# Mutating a nanobody against the helix and strand of a hydrolase

The most distinctive residue at this site was a leucine, a greasy side chain on a target helix otherwise lined with charges. Beside that helix ran a short strand with backbone groups available for hydrogen bonding. The target was a hydrolase, and the binder was a nanobody.

Target sequence: MIYCFDIDGTICTLTFNSSYEKAQPFPEMLKKINSLYDEGHRIIFFTARGCTSGIDHTDLTLRQLEEWGVKYHELIMNRKPHYDLLVDDKAINVEDFKRATGLK

Starting nanobody: QVQLQESGGGLVQAGGSLRLSCAASGRTSNLFDMAWFRQTPGKEREFVAAIRLGDGNALYADSVKGRLTISRGNAKNTVSLQMNVLKPDDTAVYYCAAYDGEGNRITLYWGQGTQVTVSS

Co-folded model of the target and the binder:
Amino acid sequence: MIYCFDIDGTICTLTFNSSYEKAQPFPEMLKKINSLYDEGHRIIFFTARGCTSGIDHTDLTLRQLEEWGVKYHELIMNRKPHYDLLVDDKAINVEDFKRATGLK
Amino acid sequence: QVQLQESGGGLVQAGGSLRLSCAASGRTSNLFDMAWFRQTPGKEREFVAAIRLGDGNALYADSVKGRLTISRGNAKNTVSLQMNVLKPDDTAVYYCAAYDGEGNRITLYWGQGTQVTVSS
């Protein structure tokens, strides 16, 4: 499969005032993503970091993914719009994903 | 398409040194970073070091600071990892990675890895 994950609130904590350097990883989520990668699934990260402010957070984001040890094929920056709710036939929220995959 | 070839792995005694190399070939015009990762059996792959190809600015994992040095090689899109004062804990498969940036998409390419074994 091809999985597309958000970053903030999905694989790491939300931060105040876009202080993304303070984000803390969710170890069990990262472990699950790495398992999917090792099973041959394609992993994409798609983030809204910087889309409203216009600040480019690419270097920080790459460093965090490196430090957190998560496996992925692609990172998409500076394209995801801000929204309050995504309605899509191929979407799952984080809590439902955790239940479906036995996390927590 | 980018292909990565690692070299320089092998067996070394603790306290010894090795130099790993990685060369990128294929469609390399958009590569902007290259990196080393390592993996021990039964553990998660971990970051070791990265370098910006344009300016040589380097980043290191805390566990390897002062002992391992990433640098750009003589050939374009080549990097090396100088490994000094090696410890048994440095035993792992070392993977080269390259970061391709096209538009808003960053794509990772991986080598097949080279084994480093540090005997006590």

All structures and changes in binding here came from computation, not measurement. Numbering runs sequentially along each chain rather than following an antibody scheme.

At the start, the nanobody's CDR3 lay along the target's strand and reached that leucine, Leu62. CDR1, CDR2 and part of the framework faced the helix. Each candidate was built on the running best and compared with it.

## CDR2 against the helix

The first candidate carried A50V, at a CDR2 alanine that only grazed the target's Glu66. The variant was a keeper, predicted to bind the target better, and it became the running best.

Val50 packed against the target's Arg63, probably because the branched side chain filled space that a methyl group could not. Elsewhere, the binder's Glu44 gained a salt bridge to target Lys71, though it also neared the like-charged Asp38. Binder Asn104 picked up packing on target Asn78.

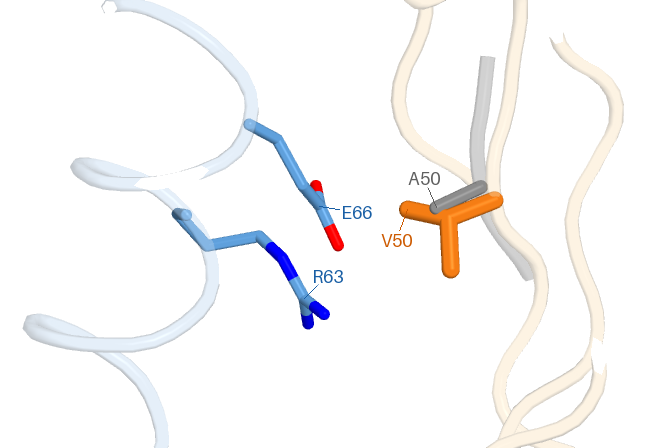
A50V beside target Arg63 and Glu66, with the old side chain in gray, the new one in orange and target residues in blue. Each close-up shows one of several predicted models, with close polar atoms joined by dashes; a bond that most other predictions lack is treated as absent in the text.

## CDR3 along the strand

L108F changed a CDR3 leucine that packed on the target's Tyr72 and shared a backbone hydrogen bond with His73. It was expected to weaken binding greatly. No reliable bound structure emerged, so there were no new contacts to inspect. A rigid ring may have been too bulky for this spot.

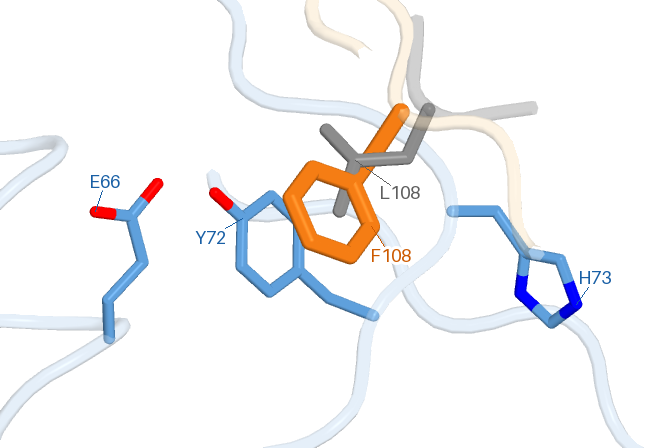
L108F with target Glu66, Tyr72 and His73.

Next, Y99Q was paired with L108Y. The binder's Tyr99 had packed on target Leu62 and hydrogen-bonded to Glu66, while its Leu108 rested on Tyr72. Carrying both mutations, the modelled complex appeared far less stable than the running best and had no well-defined arrangement. Removing one ring and adding another could each have hurt, and this candidate could not separate them.

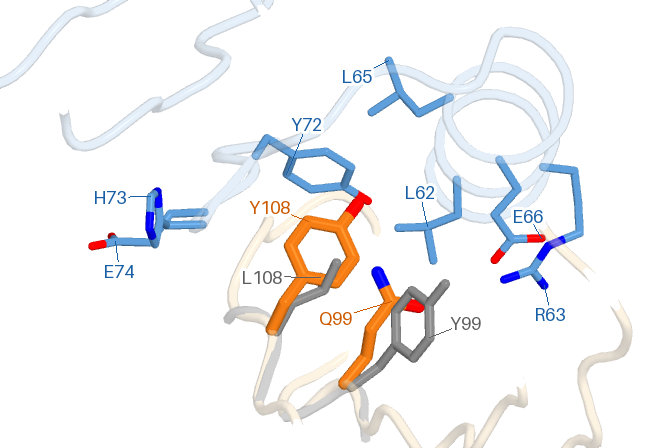
Y99Q and L108Y overlaid on the earlier pose, near target Leu62, Glu66, Tyr72 and His73.

R105T and I106Y came together. The binder's Arg105 had packed on and formed a salt bridge with target Glu74. Its Ile106 touched target Leu62 and Leu75, pairing backbones with the latter. There was reason to expect much weaker binding, and the nanobody could not be placed with confidence. The lost charge pair, crowding by tyrosine, or both might have been responsible.

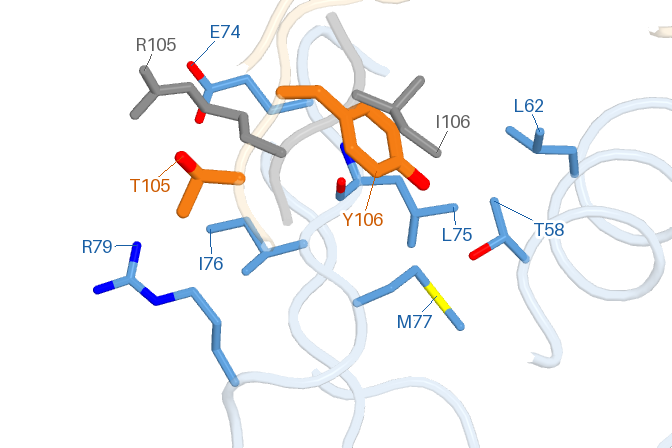
R105T and I106Y with target Leu62, Glu74 and Leu75.

## Charged and greasy contacts on the helix

R52Y replaced a CDR2 arginine that formed a salt bridge with the target's Asp59 while sitting near the like-charged Arg63. With it introduced, the prediction showed much looser binding and no dependable pose. Tyrosine would have removed the repulsion along with the attraction, so the salt bridge probably mattered more.

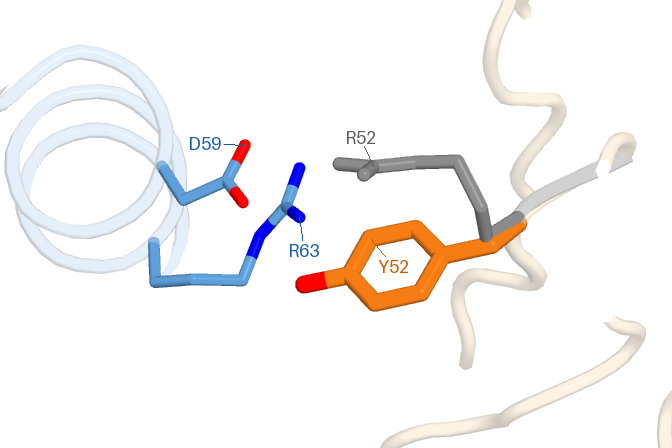
R52Y overlaid on the earlier pose, beside target Asp59 and Arg63.

I106S shrank the binder's isoleucine that lay against target Leu62 and Leu75. Relative to the running best, it sharply weakened the predicted association, leaving the binding mode unresolved. Serine could in principle make the same backbone hydrogen bond, which suggested that the nonpolar side chain was what was missed.

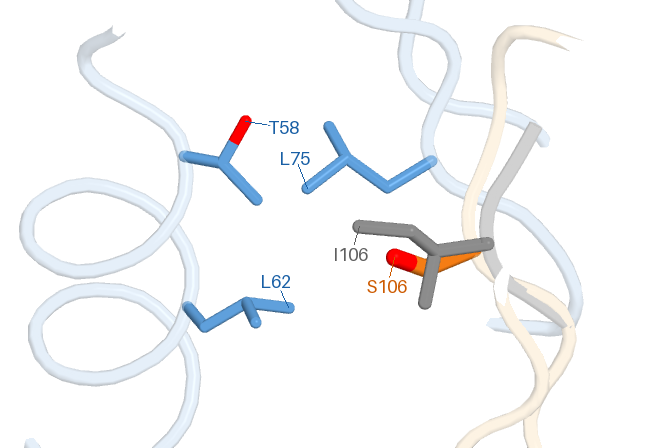
I106S overlaid on the earlier pose, with target Thr58, Leu62 and Leu75.

I106D put an acid against the same pair of target leucines. This variant was one to drop, predicted to bind far worse, and again no convincing complex formed. Burying a carboxylate there would mean stripping away its water with little in return.

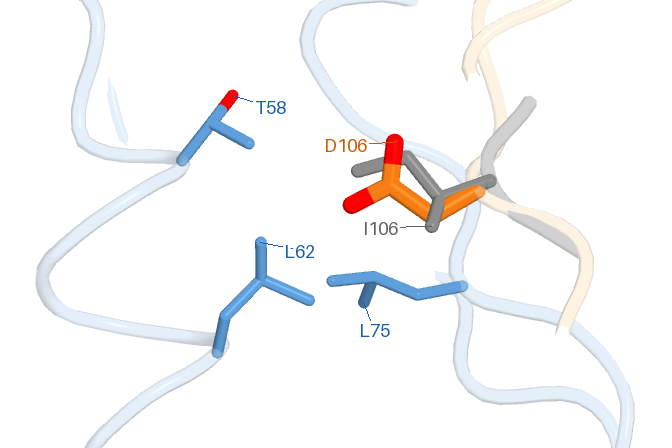
I106D overlaid on the earlier pose, with target Thr58, Leu62 and Leu75.

R52Y was then combined with L59W, changing both the binder's partner for target Asp59 and a CDR2 leucine that packed on target Arg63. The pair was expected to weaken binding severely and yielded no trustworthy structure. Since R52Y had done the same alone, little could be learned about the tryptophan.

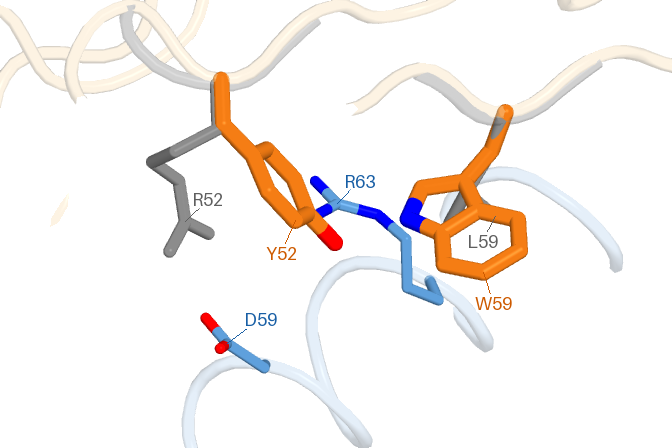
R52Y and L59W overlaid on the earlier pose, near target Asp59 and Arg63.

## The edges of the site

Another candidate combined L59Y and N104H. The binder's Leu59 had leaned on target Arg63. Its Asn104 had packed on target Asn78 and Arg79 and made a backbone hydrogen bond with Met77. Carrying these mutations, the computed complex appeared more stable, and it took over as the running best.

Tyr59 kept the Arg63 contact and reached the target's Glu67, adding packing and a hydrogen bond. His104 kept the asparagine's contacts and added hydrogen bonds to the backbone of target Met77 and Asn78. Polar rings plausibly suited these edges because they can both pack and hydrogen-bond, but neither mutation was tested alone.

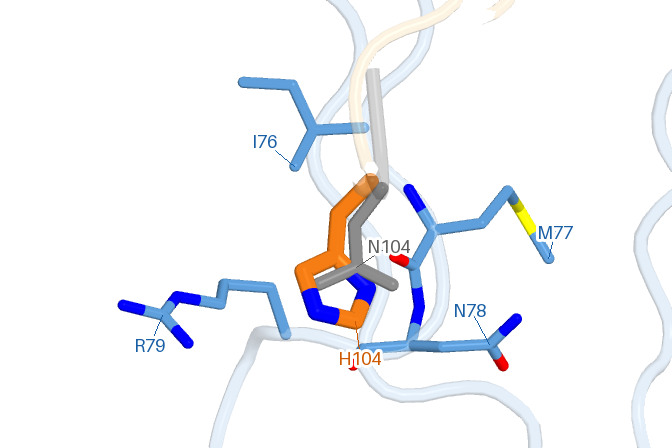
N104H with target Met77, Asn78 and Arg79.

V50A then undid the earlier mutation, removing the binder valine that packed on target Arg63. There was reason to expect weaker binding, so valine stayed. Alanine hardly reached Arg63, and the binder's His104 lost its hydrogen bond to the backbone of target Asn78. This supported the idea that filling the space at position 50 helped seat the whole nanobody.

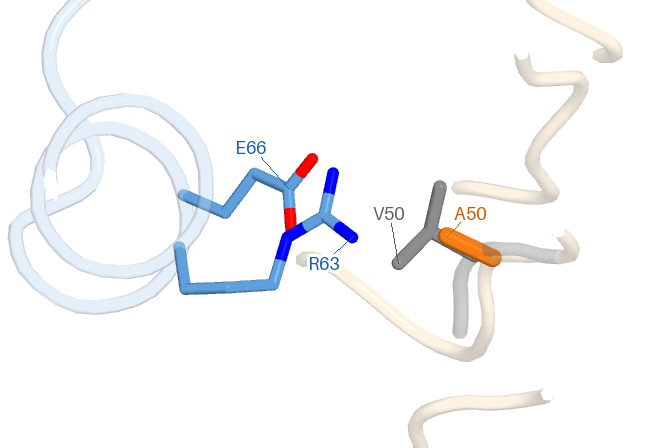
V50A with target Arg63 and Glu66.

G101R gave a side chain to a CDR3 glycine that had no consistent contact with the target. With it introduced, the prediction showed tighter binding, and this became the running best. Arg101 only brushed the target's Asp56, Thr58, Met77 and Asn78, so the contacts did not explain the gain well. Loose attraction to Asp56 or a less flexible loop were possibilities.

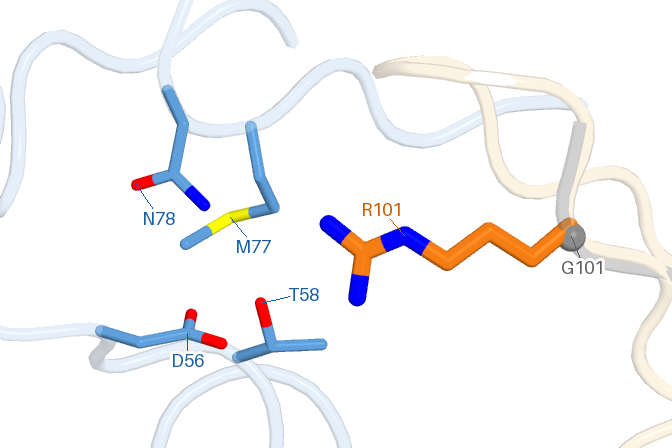
G101R with target Asp56, Thr58, Met77 and Asn78.

## Around the target's Leu62 and Tyr72

Y99E replaced the binder tyrosine that packed on target Leu62 and hydrogen-bonded to Glu66. Relative to the running best, it greatly weakened the modelled association. Glu99 still touched Leu62, but it set a negative charge beside Glu66 where the hydrogen bond had been, a likely source of the loss. The binder's Arg45 also ended up near the like-charged target Lys71.

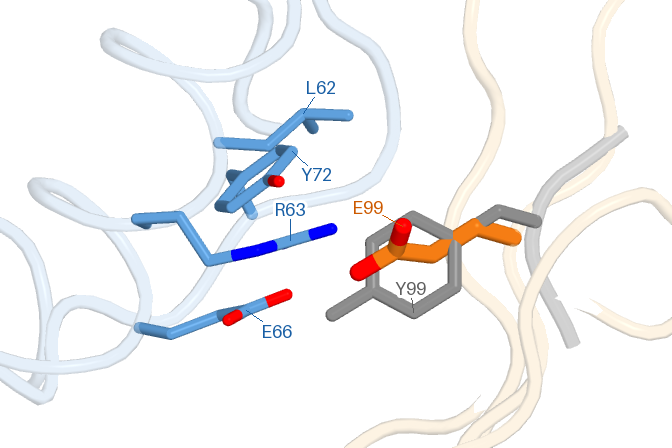
Y99E with target Leu62, Arg63, Glu66 and Tyr72.

L108A trimmed the binder leucine resting on target Tyr72. This variant was another to drop, with far worse predicted binding. The backbone bond to target His73 survived, but the Tyr72 packing vanished, and the binder's Tyr99 lost its hold on target Leu62 and Glu66. Binder Asp33 and Arg45 also approached like charges on the target. Leu108 therefore seemed to support its neighbours as well as making its own contact.

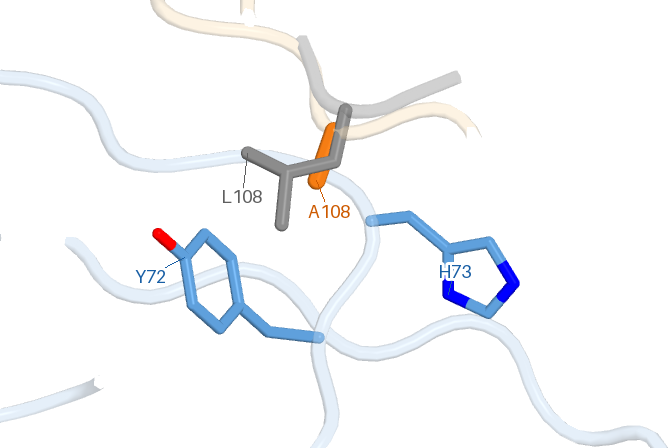
L108A with target Tyr72 and His73.

R101Q and I106N changed the binder's lightly touching arginine and its isoleucine on target Leu62 and Leu75. Together they were expected to weaken binding drastically, and no credible pose was found. Asparagine was the likelier cause, given how serine and aspartate had fared at 106, though losing Arg101 may have contributed.

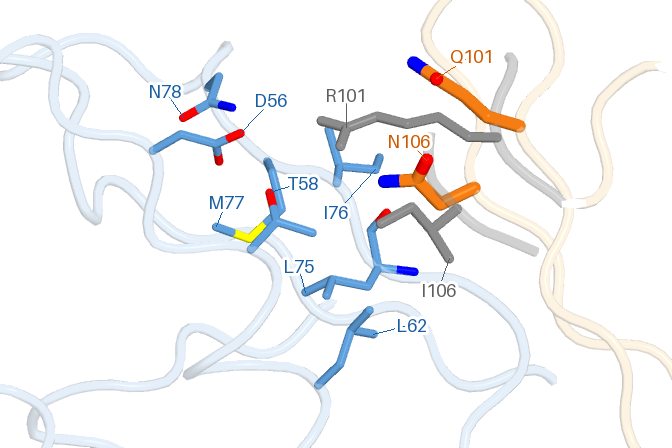
R101Q and I106N overlaid on the earlier pose, near target Asp56, Thr58, Leu62 and Leu75.

Y99L exchanged the binder tyrosine spanning target Leu62 and Glu66 for a purely nonpolar residue. Carrying it, the predicted complex appeared far less stable than the running best. Leu99 packed on Leu62 but could not hydrogen-bond to Glu66, which now had the binder's Asp33 nearby. New packing by binder Phe37 on Glu66 and Arg105 on target Ile76 did not compensate. Greasy contact alone was apparently not enough at 99.

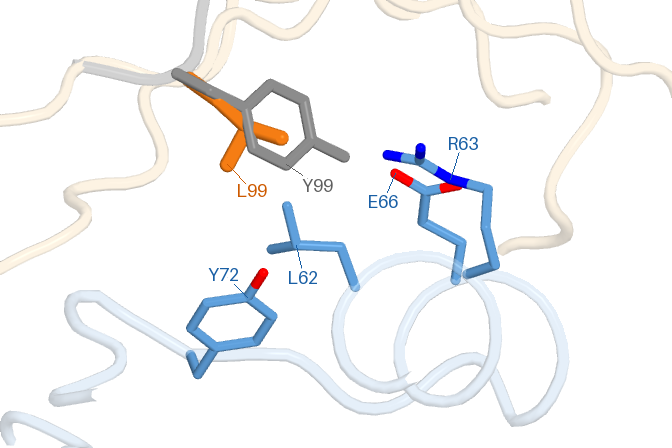
Y99L with target Leu62, Arg63, Glu66 and Tyr72.

## CDR2 and CDR3 across the helix and strand

V50A and R52Y together removed the binder's valine on target Arg63 and its salt bridge to Asp59. There was reason to expect much weaker binding. Ala50 only skimmed target Arg63 and Glu66, Tyr52 found no lasting partner, and the binder's Tyr59 let go of target Glu67. CDR2 seemed to have loosened from the helix, consistent with each mutation having hurt separately.

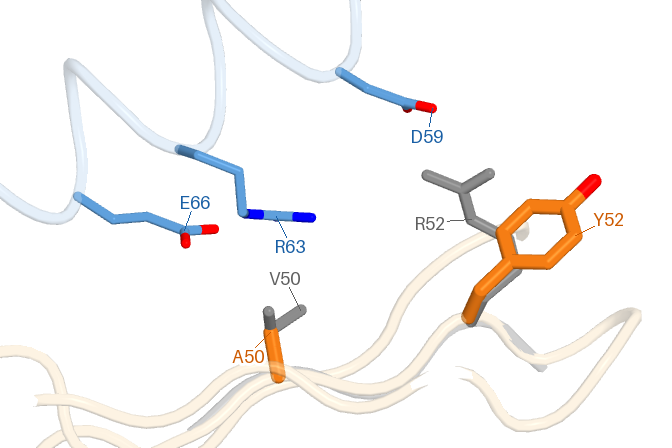
V50A and R52Y with target Asp59, Arg63 and Glu66.

Y99N was paired with T107L, changing the binder's tyrosine on target Leu62 and Glu66 and a threonine that just touched target Arg42, His73 and Glu74. With both introduced, the prediction showed looser binding.

Asn99 made only glancing contacts. Leu107 packed on target Glu74, while the binder's Arg105 lost its packing there and His104 lost its contacts with target Asn78. Losing the tyrosine probably hurt. The setback was milder than with Y99E or Y99L, but Leu107 could not be credited without a separate test.

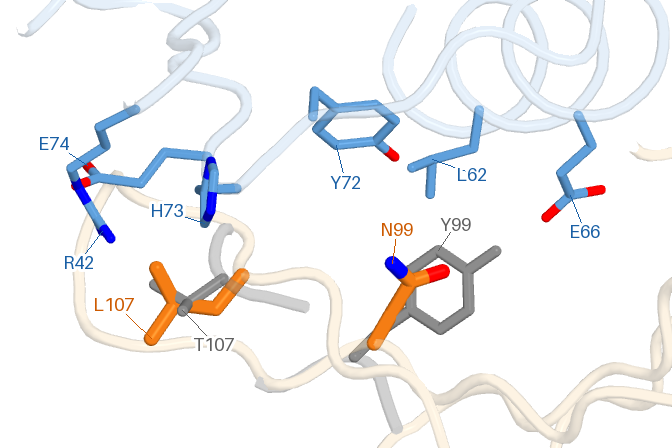
Y99N and T107L with target Leu62, Glu66, Tyr72 and Glu74.

V50A was also combined with L108T, altering the binder's contacts with target Arg63 and Tyr72. Relative to the running best, the pair weakened the predicted association. Ala50 again barely met the helix. Thr108 kept the Tyr72 packing and the backbone pairing with target His73, and added hydrogen bonds to the backbone of both. Because V50A had hurt alone, threonine's own effect remained uncertain, though it seemed better tolerated than alanine or an aromatic ring.

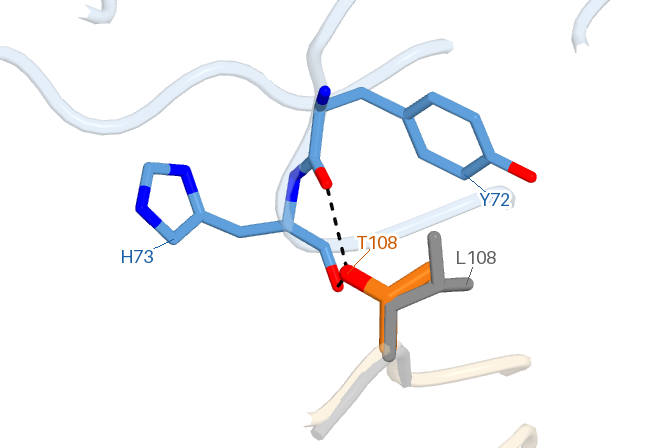
L108T with target Tyr72 and His73.

## What this target wants from a binder

The best design overall carried A50V, L59Y, G101R and N104H. It was predicted to bind far better than the starting nanobody, with a confidently modelled interface.

Final nanobody: QVQLQESGGGLVQAGGSLRLSCAASGRTSNLFDMAWFRQTPGKEREFVAVIRLGDGNAYYADSVKGRLTISRGNAKNTVSLQMNVLKPDDTAVYYCAAYDREGHRITLYWGQGTQVTVSS

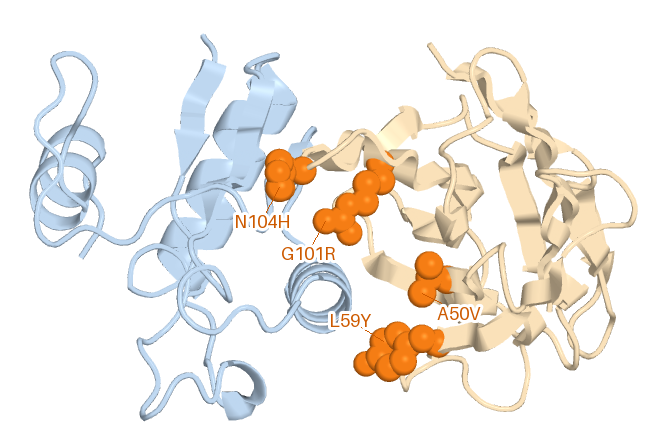
The final complex, with the target in pale blue, the binder in pale orange and side chains that differ from the start as orange spheres.

The predictions favored a CDR3 that paired its backbone with the target's His73, Leu75 and Met77 and covered the nonpolar surface alongside. That meant an aliphatic Ile106 on target Leu62 and Leu75, and a medium-sized Leu108 on Tyr72. It also meant Tyr99, whose ring reached target Leu62 while its hydroxyl could bond to Glu66.

Along the helix, they favored a positive Arg52 opposite target Asp59 and a small branched Val50 against Arg63. At the edges, they favored the polar rings Tyr59 and His104, tested only as a pair, and Arg101, for less clear reasons. The binder's Arg105 kept its salt bridge to target Glu74 but was never changed alone.

The predictions argued against small polar or acidic residues at binder position 106, aromatics or alanine at 108, an acid or a purely greasy residue at 99, alanine at 50, and trading away the charge at 52.